Binder design against an AA1-like domain-containing protein from Pleosporales

Target sequence: MQFSTILASTVLAFATGITAAPTPGQVTLRIFNDQSGINSEATIAADGKPNYITTIFANTAIGNAGFVGTSAQLVQFSDTTKCTLVNQNGWNWTIELDGRSKNFADLDGDVTKPIPTWIGGFTFQCSQA

Starting minibinder sequence: SRPLTIVEFNTASKIGMQAAQDGEDPKEVVRAFEEVAKEYAKTNPAYAKDRLDTFKDSVARLQ

Predicted structure:
């Protein structure tokens, strides 16, 4: 708790009283390798911008194990959250998740037999109202 | 009486989540997965608890 005294928002509150636009909400995605039990989470801003899986999971258990997964789950989100996982390196593949009806997606097409899928070429992006 | 494998436990979680998203009764889906998690807790209680907690929250958020 040592650097809060230099936060720009504290200085702005003193100087101008101008409030910036609210910070976009956050979404946390959990990727599982259901064969091994390896799993980890990454959090992004729900601002519509793409986030490479290799960046946001880089220092996590999933990233350290080579960016393979079998399922994905939203674990922090709002009711208006809408997200996609999009293959950027290869054939077109878009997996949709949302905060109302689909907060879980199988990544390998067969929930009964997990086949680890390389997701290092994917981006993850979310928006919310 | 045989221990569940991690693959069997995780597969039950995926099947349960898909069932809940497909409109099966969320109370029955949670009850069924709770029994599987109780059994897997004999092998790895921390992993079973974490997966069950995530499952219950996700099912509760559907709709």
């Amino acid at each position: 708790m040592q650097f809060s005294t230099i936060l720009a928002s504290t200085v702005l509150a003193f100087a101008t009283g101008i409030t910036a636009a609210p910070t976009p909400g956050q979404v946390t995605l959990r990727i599982f390798n259901d064969q091994s039990g390896i799993n980890s989470e990454a959090t992004i801003a729900a601002d519509g911008k793409p986030n490479y899986i290799t960046t946001i999971f880089a220092n996590t258990a999933i990233g350290n194990a080579g960016f393979v997964g079998t399922s994905a789950q939203l674990v922090q989100f709002s009711d208006t959250t809408k997200c996609t996982l999009v293959n950027q390196n290869g054939w077109n593949w878009t997996i949709e998740l949302d905060g109302r009806s689909k907060n879980f997606a199988d990544l390998d097409g067969d929930v009964t037999k997990p086949i680890p899928t390389w997701i290092g070429g994917f981006t993850f992006q979310c928006s919310q109202a | 009486s045989r221990p569940l494998t991690i693959v069997e436990f995780n597969t039950a979680s995926k099947i349960g989540m898909q069932a809940a998203q497909d409109g099966e009764d969320p109370k029955e889906v949670v009850r069924a997965f709770e029994e599987v998690a109780k059994e897997y807790a004999k092998t790895n209680p921390a992993y079973a608890k974490d997966r069950l907690d995530t499952f219950k929250d996700s099912v509760a958020r559907l709709q």

All structures and outcomes here are computed predictions, untested by experiment.

1. Q: The first variant changes binder lysine 42 to glutamate and aspartate 50 to glutamate. Lys42 has no lasting target contact, while Asp50 forms a salt bridge with target Arg30. How does it compare with the start? A: It is predicted to bind worse. Glu42 also stays clear, and Glu50 only grazes target Arg30 and Asn39. The longer side chain probably misplaces the charge, though the two substitutions are not separated.

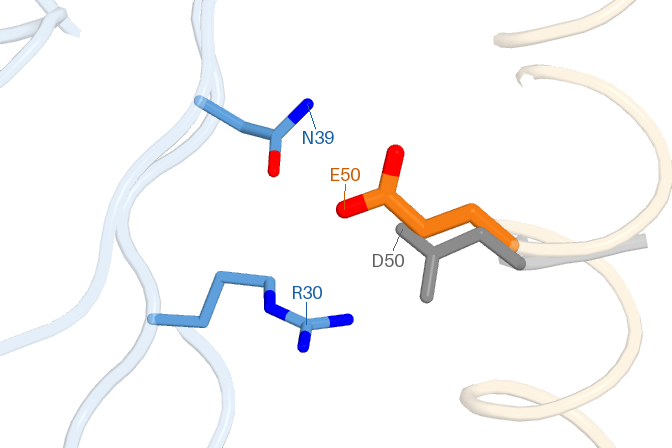
Aspartate 50 to glutamate near target Arg30 and Asn39, with the old side chain gray, the new one orange and target residues blue. Here and below, any dashes link polar atoms that lie close in one sampled model; some don't hold up in repeat predictions, and the text doesn't count them.

2. Q: Binder Arg51 lies against target Phe32 and pairs with Asp34; binder Arg61 rests on target Phe77 and hydrogen-bonds to its backbone. What follows from changing arginine 51 to glutamine and arginine 61 to asparagine? A: Predicted affinity falls sharply, and no reliable binding position emerges. Both replacements are shorter and uncharged, so either could forfeit an important contact.

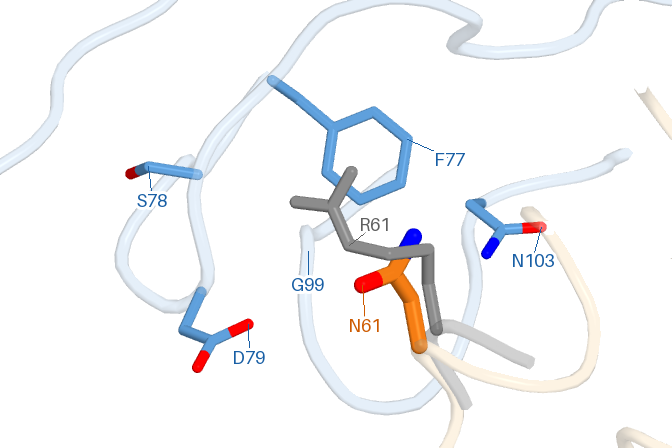
Arginine 61 to asparagine, with target Phe77, Ser78 and Asp79.

3. Q: Binder Ile15 touches target Thr112, Gln18 brushes target Phe104 and Val111, and Tyr47 covers target Gly37. What about isoleucine 15 to valine, glutamine 18 to histidine and tyrosine 47 to leucine? A: The variant underperforms in silico. Val15 and His18 meet target Val111, His18 hydrogen-bonds to target Asp106, and binder Lys14 bonds to the target's Asp110 backbone. However, Leu47 leaves Gly37 and only skims target Asn39, and binder Gln21 stops packing against Phe104. The lost packing may outweigh the new bonds.

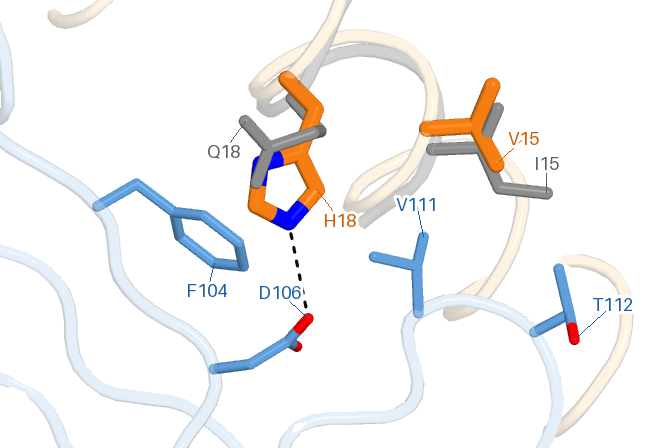
Glutamine 18 to histidine and isoleucine 15 to valine, with target Phe104, Asp106, Val111 and Thr112.

4. Q: Binder Gln21 lies against target Lys102 and Phe104 and hydrogen-bonds to the backbone of Asn103 and Phe104; binder Arg61 holds target Phe77. How do glutamine 21 to leucine and arginine 61 to methionine fare? A: They are predicted to destabilize the complex greatly, leaving its arrangement uncertain. A plausible cause is that neither hydrophobic side chain can supply the original hydrogen bonds.

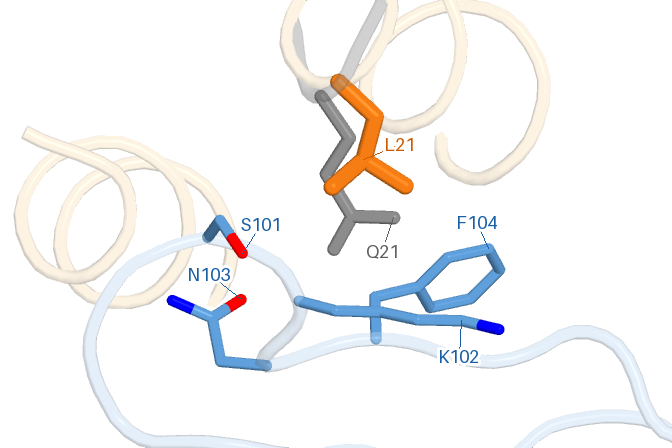
Glutamine 21 to leucine, overlaid on the earlier pose beside target Lys102, Asn103 and Phe104.

5. Q: Binder Val7 touches target Gln35 and Pro114. Binder Lys14 forms salt bridges with target Asp34, Asp106 and Asp108, and binder Ser58 hydrogen-bonds to target Gln73 and Asn103. What do valine 7 to threonine, lysine 14 to leucine and serine 58 to arginine do? A: The variant is predicted to bind far worse and cannot be placed with confidence. Removing a positive charge from among aspartates is a likely cause, although crowding by Arg58 or polarity at position 7 could contribute.

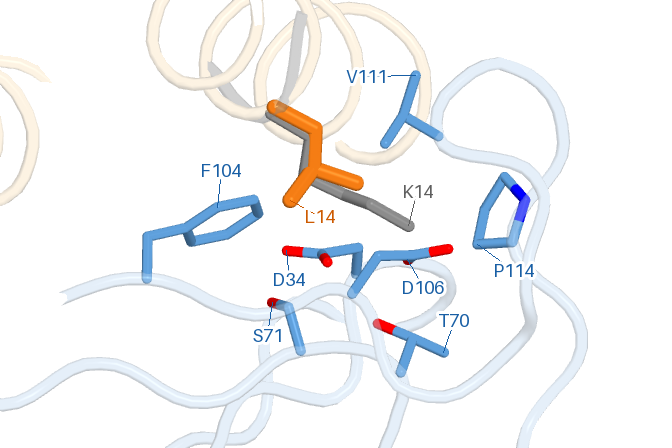
Lysine 14 to leucine, overlaid on the earlier pose beside target Asp34, Phe104 and Asp106.

6. Q: Binder Ile6 sits against target Gly37, and binder Ala60 makes no consistent contact. What is the effect of isoleucine 6 to leucine with alanine 60 to serine? A: Predicted affinity rises, and this variant replaces the start as the working design. Leu6 reaches target Ser36 as well as Gly37, while Ser60 remains off the interface. Leucine's branching may fit this surface better, but neither substitution is tested alone.

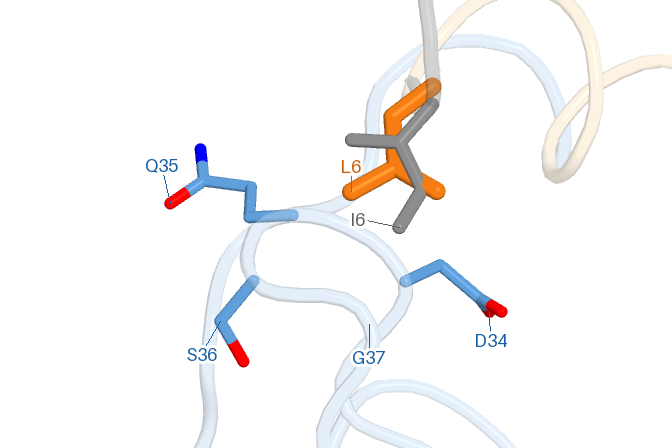
Isoleucine 6 to leucine, with target Ser36 and Gly37.

7. Q: Binder Gln21 bonds to the target backbone at Asn103 and Phe104. What happens with glutamine 21 to tryptophan alone? A: The variant underperforms badly in silico, with no dependable docking geometry. Like leucine earlier, tryptophan lacks glutamine's amide, which can both donate and accept hydrogen bonds. That pairing with the backbone appears to matter more than hydrophobic bulk.

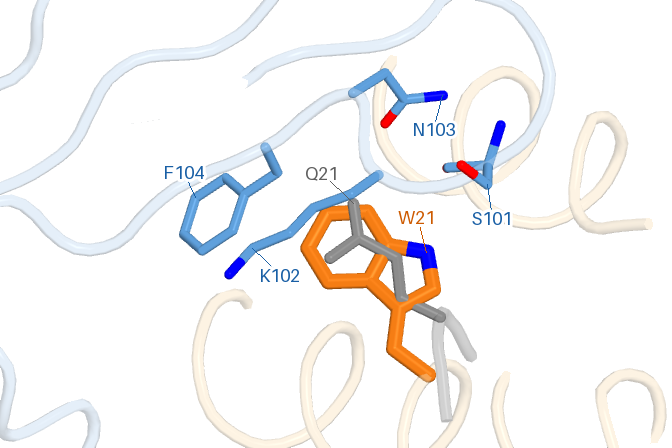
Glutamine 21 to tryptophan, with target Lys102, Asn103 and Phe104.

8. Q: Binder Gln18 now only brushes target Val111. How does glutamine 18 to glutamate fare? A: It is predicted to bind better and joins the working design. Glu18 settles against target Phe104, although its negative charge lies near that of target Asp106. The added packing may outweigh the repulsion, but the contacts do not fully explain the gain.

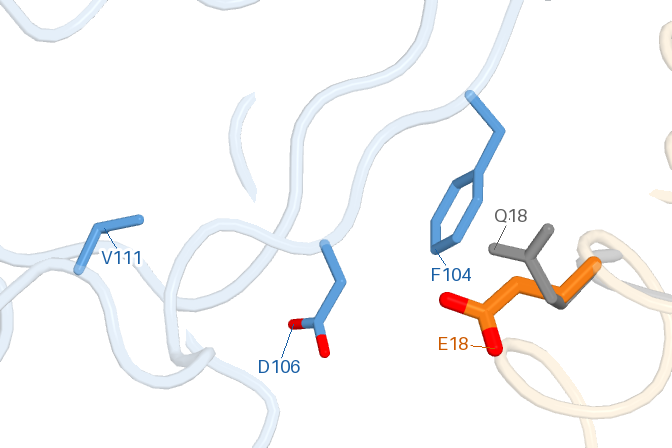
Glutamine 18 to glutamate, with target Phe104, Asp106 and Val111.

9. Q: Binder Arg2 and Asp22 lack persistent target contacts. Binder Ser58 bonds to target Gln73 and, through its own backbone, to Asn103. What about arginine 2 to proline, aspartate 22 to glutamate and serine 58 to glycine? A: The variant outperforms the working design in silico, and all three substitutions carry forward. Pro2 and Glu22 stay off the target. Gly58 keeps the Asn103 bond, and the backbone of binder Thr54 takes over bonding to Gln73, while binder Val7 loses target Gln35. Glycine may let its helix sit closer, though the credit cannot be assigned to one substitution.

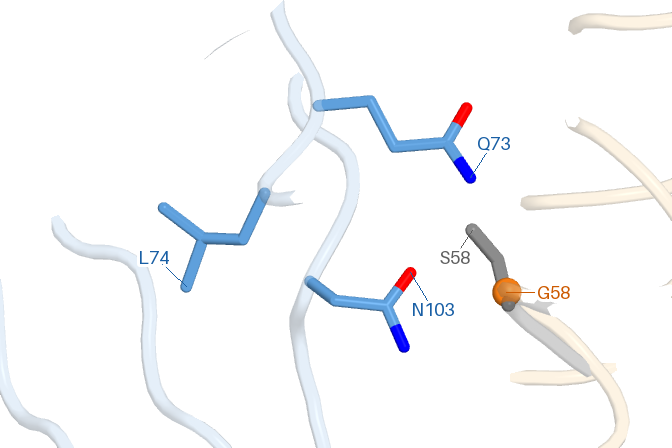
Serine 58 to glycine, with target Gln73, Leu74 and Asn103.

10. Q: Binder Leu62, just beyond the third helix, rests on target Ser101. What does leucine 62 to phenylalanine do? A: Predicted affinity drops steeply, and the binder's placement becomes unreliable. The rigid ring may fit poorly against this target loop, though a single original contact hardly explains so large an effect.

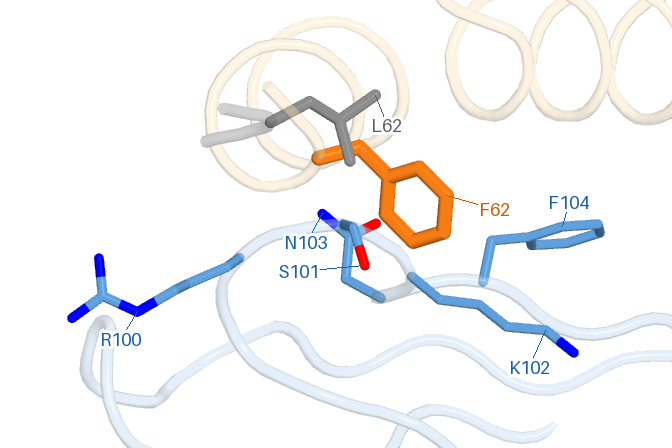
Leucine 62 to phenylalanine, overlaid on the earlier pose beside target Arg100, Ser101 and Lys102.

11. Q: Binder Asp50 pairs with target Arg30. What is the result of aspartate 50 to tyrosine? A: It is predicted to destabilize the complex severely, and no trustworthy arrangement is found. Tyrosine removes the charge and adds bulk. Together with the glutamate variant, this suggests that Arg30 favors a short acidic partner.

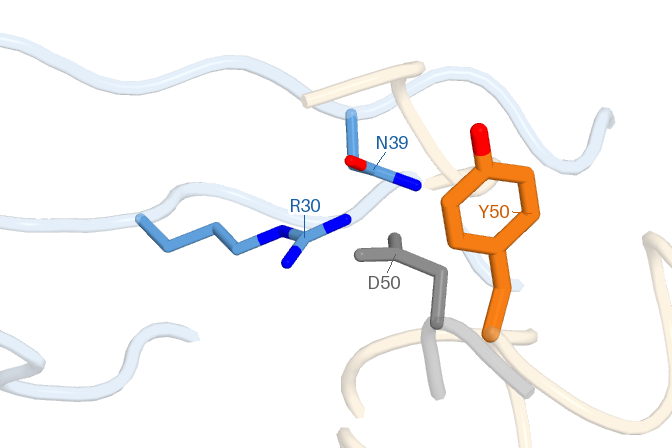
Aspartate 50 to tyrosine, overlaid on the earlier pose beside target Arg30 and Asn39.

12. Q: Binder Thr54 hydrogen-bonds to target Arg30 and, through its backbone, to Gln73. How does threonine 54 to methionine compare? A: Predicted affinity is essentially unchanged, so the working design keeps threonine. Met54 gives up the Arg30 bond, retains the backbone bond and lies against target Arg30, Gln73 and Val75. The extra packing seems to offset the lost hydrogen bond.

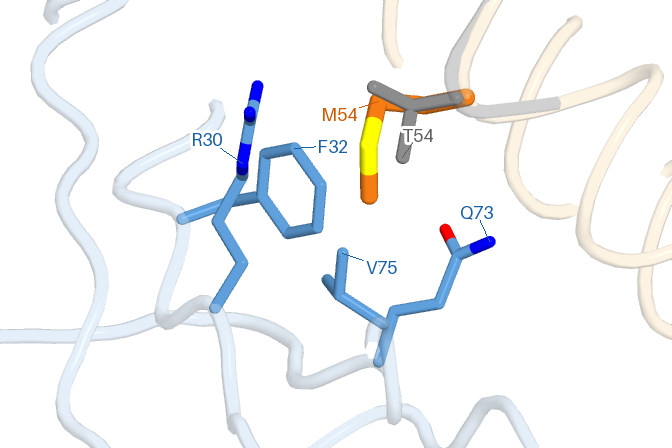
Threonine 54 to methionine, with target Arg30, Gln73 and Val75.

13. Q: Binder Lys14 now bridges target Asp34 and Asp106 while touching Phe104 and Val111; binder Leu62 meets target Ser101. What about lysine 14 to leucine with leucine 62 to glutamate? A: The variant is predicted to bind much worse, without a credible binding position. Leucine again cannot pair with the aspartates, and glutamate puts a charge where a hydrophobic side chain sat. Either could be responsible.

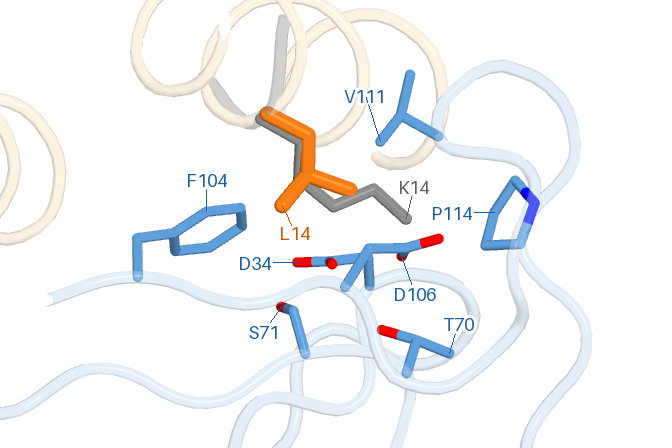
Lysine 14 to leucine, overlaid on the earlier pose beside target Asp34, Asp106 and Val111.

14. Q: Binder Asn10 hydrogen-bonds to the target's Asp34 backbone, and binder Asp50 and Arg51 pair with target Arg30 and Asp34, respectively. What follows from asparagine 10 to arginine, aspartate 50 to threonine and arginine 51 to tryptophan? A: Predicted affinity falls a long way. Arg10 forms a salt bridge with Asp34 in place of the backbone bond, and Trp51 spreads over target Arg30, Phe32 and Asn39. But Thr50 loses hold of the target, binder Thr54 no longer bonds to Arg30, and binder Leu6 and Tyr47 stop packing against target Gly37, though Tyr47 bonds to its backbone. The new contacts apparently cannot replace the original polar network.

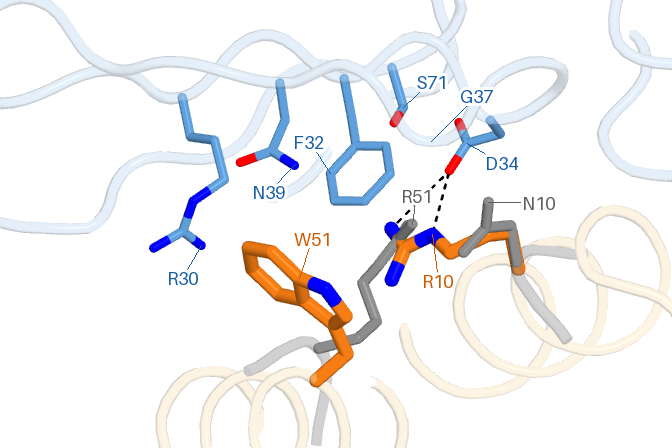
Arginine 51 to tryptophan and asparagine 10 to arginine, with target Arg30, Phe32 and Asp34.

15. Q: Binder Met17 leans on target Phe104. What does methionine 17 to serine do? A: The variant performs about equally in silico and is not adopted. Ser17 still touches Phe104, and binder Lys14 regains its salt bridge with target Asp108. A long hydrophobic side chain seems unnecessary here.

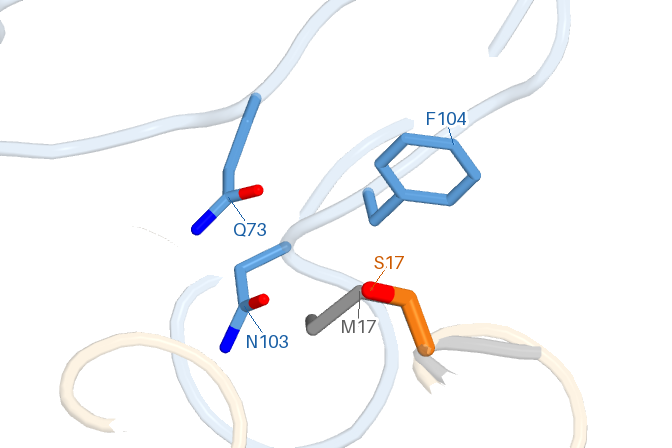
Methionine 17 to serine, with target Gln73, Asn103 and Phe104.

16. Q: Binder Arg51 contacts target Phe32 and Asp34, and binder Leu62 contacts target Ser101. How do arginine 51 to isoleucine and leucine 62 to methionine fare? A: They are predicted to destabilize the complex markedly, and the bound geometry is left in doubt. Isoleucine cannot form the Asp34 salt bridge, a likely cost, but methionine may also fit poorly at position 62.

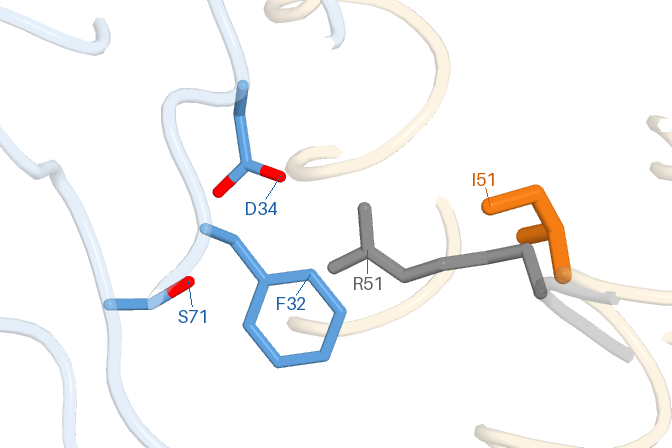
Arginine 51 to isoleucine, overlaid on the earlier pose beside target Phe32, Asp34 and Ser71.

The best design overall is variant 9, which carries Pro2, Leu6, Glu18, Glu22, Gly58 and Ser60. It is predicted to bind far better than the start, with a confidently modelled interface.

Final sequence: SPPLTLVEFNTASKIGMEAAQEGEDPKEVVRAFEEVAKEYAKTNPAYAKDRLDTFKDGVSRLQ

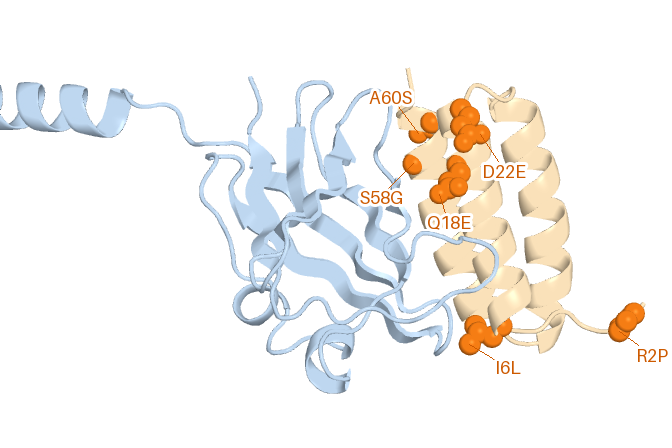
The final complex, with the target pale blue, the binder pale orange and side chains that differ from the start as orange spheres.

The predictions favor a binder whose first and third helices meet this target with precisely placed polar groups. The clearest preferences are for an amide at binder position 21 against the target's Asn103 and Phe104 backbone, aspartate at 50 facing target Arg30, and leucine over phenylalanine at 62 beside target Ser101. They also favor keeping binder Lys14 between target Asp34 and Asp106, Arg51 at target Phe32 and Asp34, and Arg61 at target Phe77, although these are only ever changed alongside other residues.

Around this core, glutamate is favored at binder position 18, against target Phe104 and Val111. Leucine at 6 and glycine at 58 belong to favorable combinations, while positions 17 and 54 tolerate serine and methionine, respectively. The changes to avoid are bulky aromatics at 21, 50 or 62, and hydrophobic replacements that give up the core's salt bridges or its hydrogen bonds to the target backbone.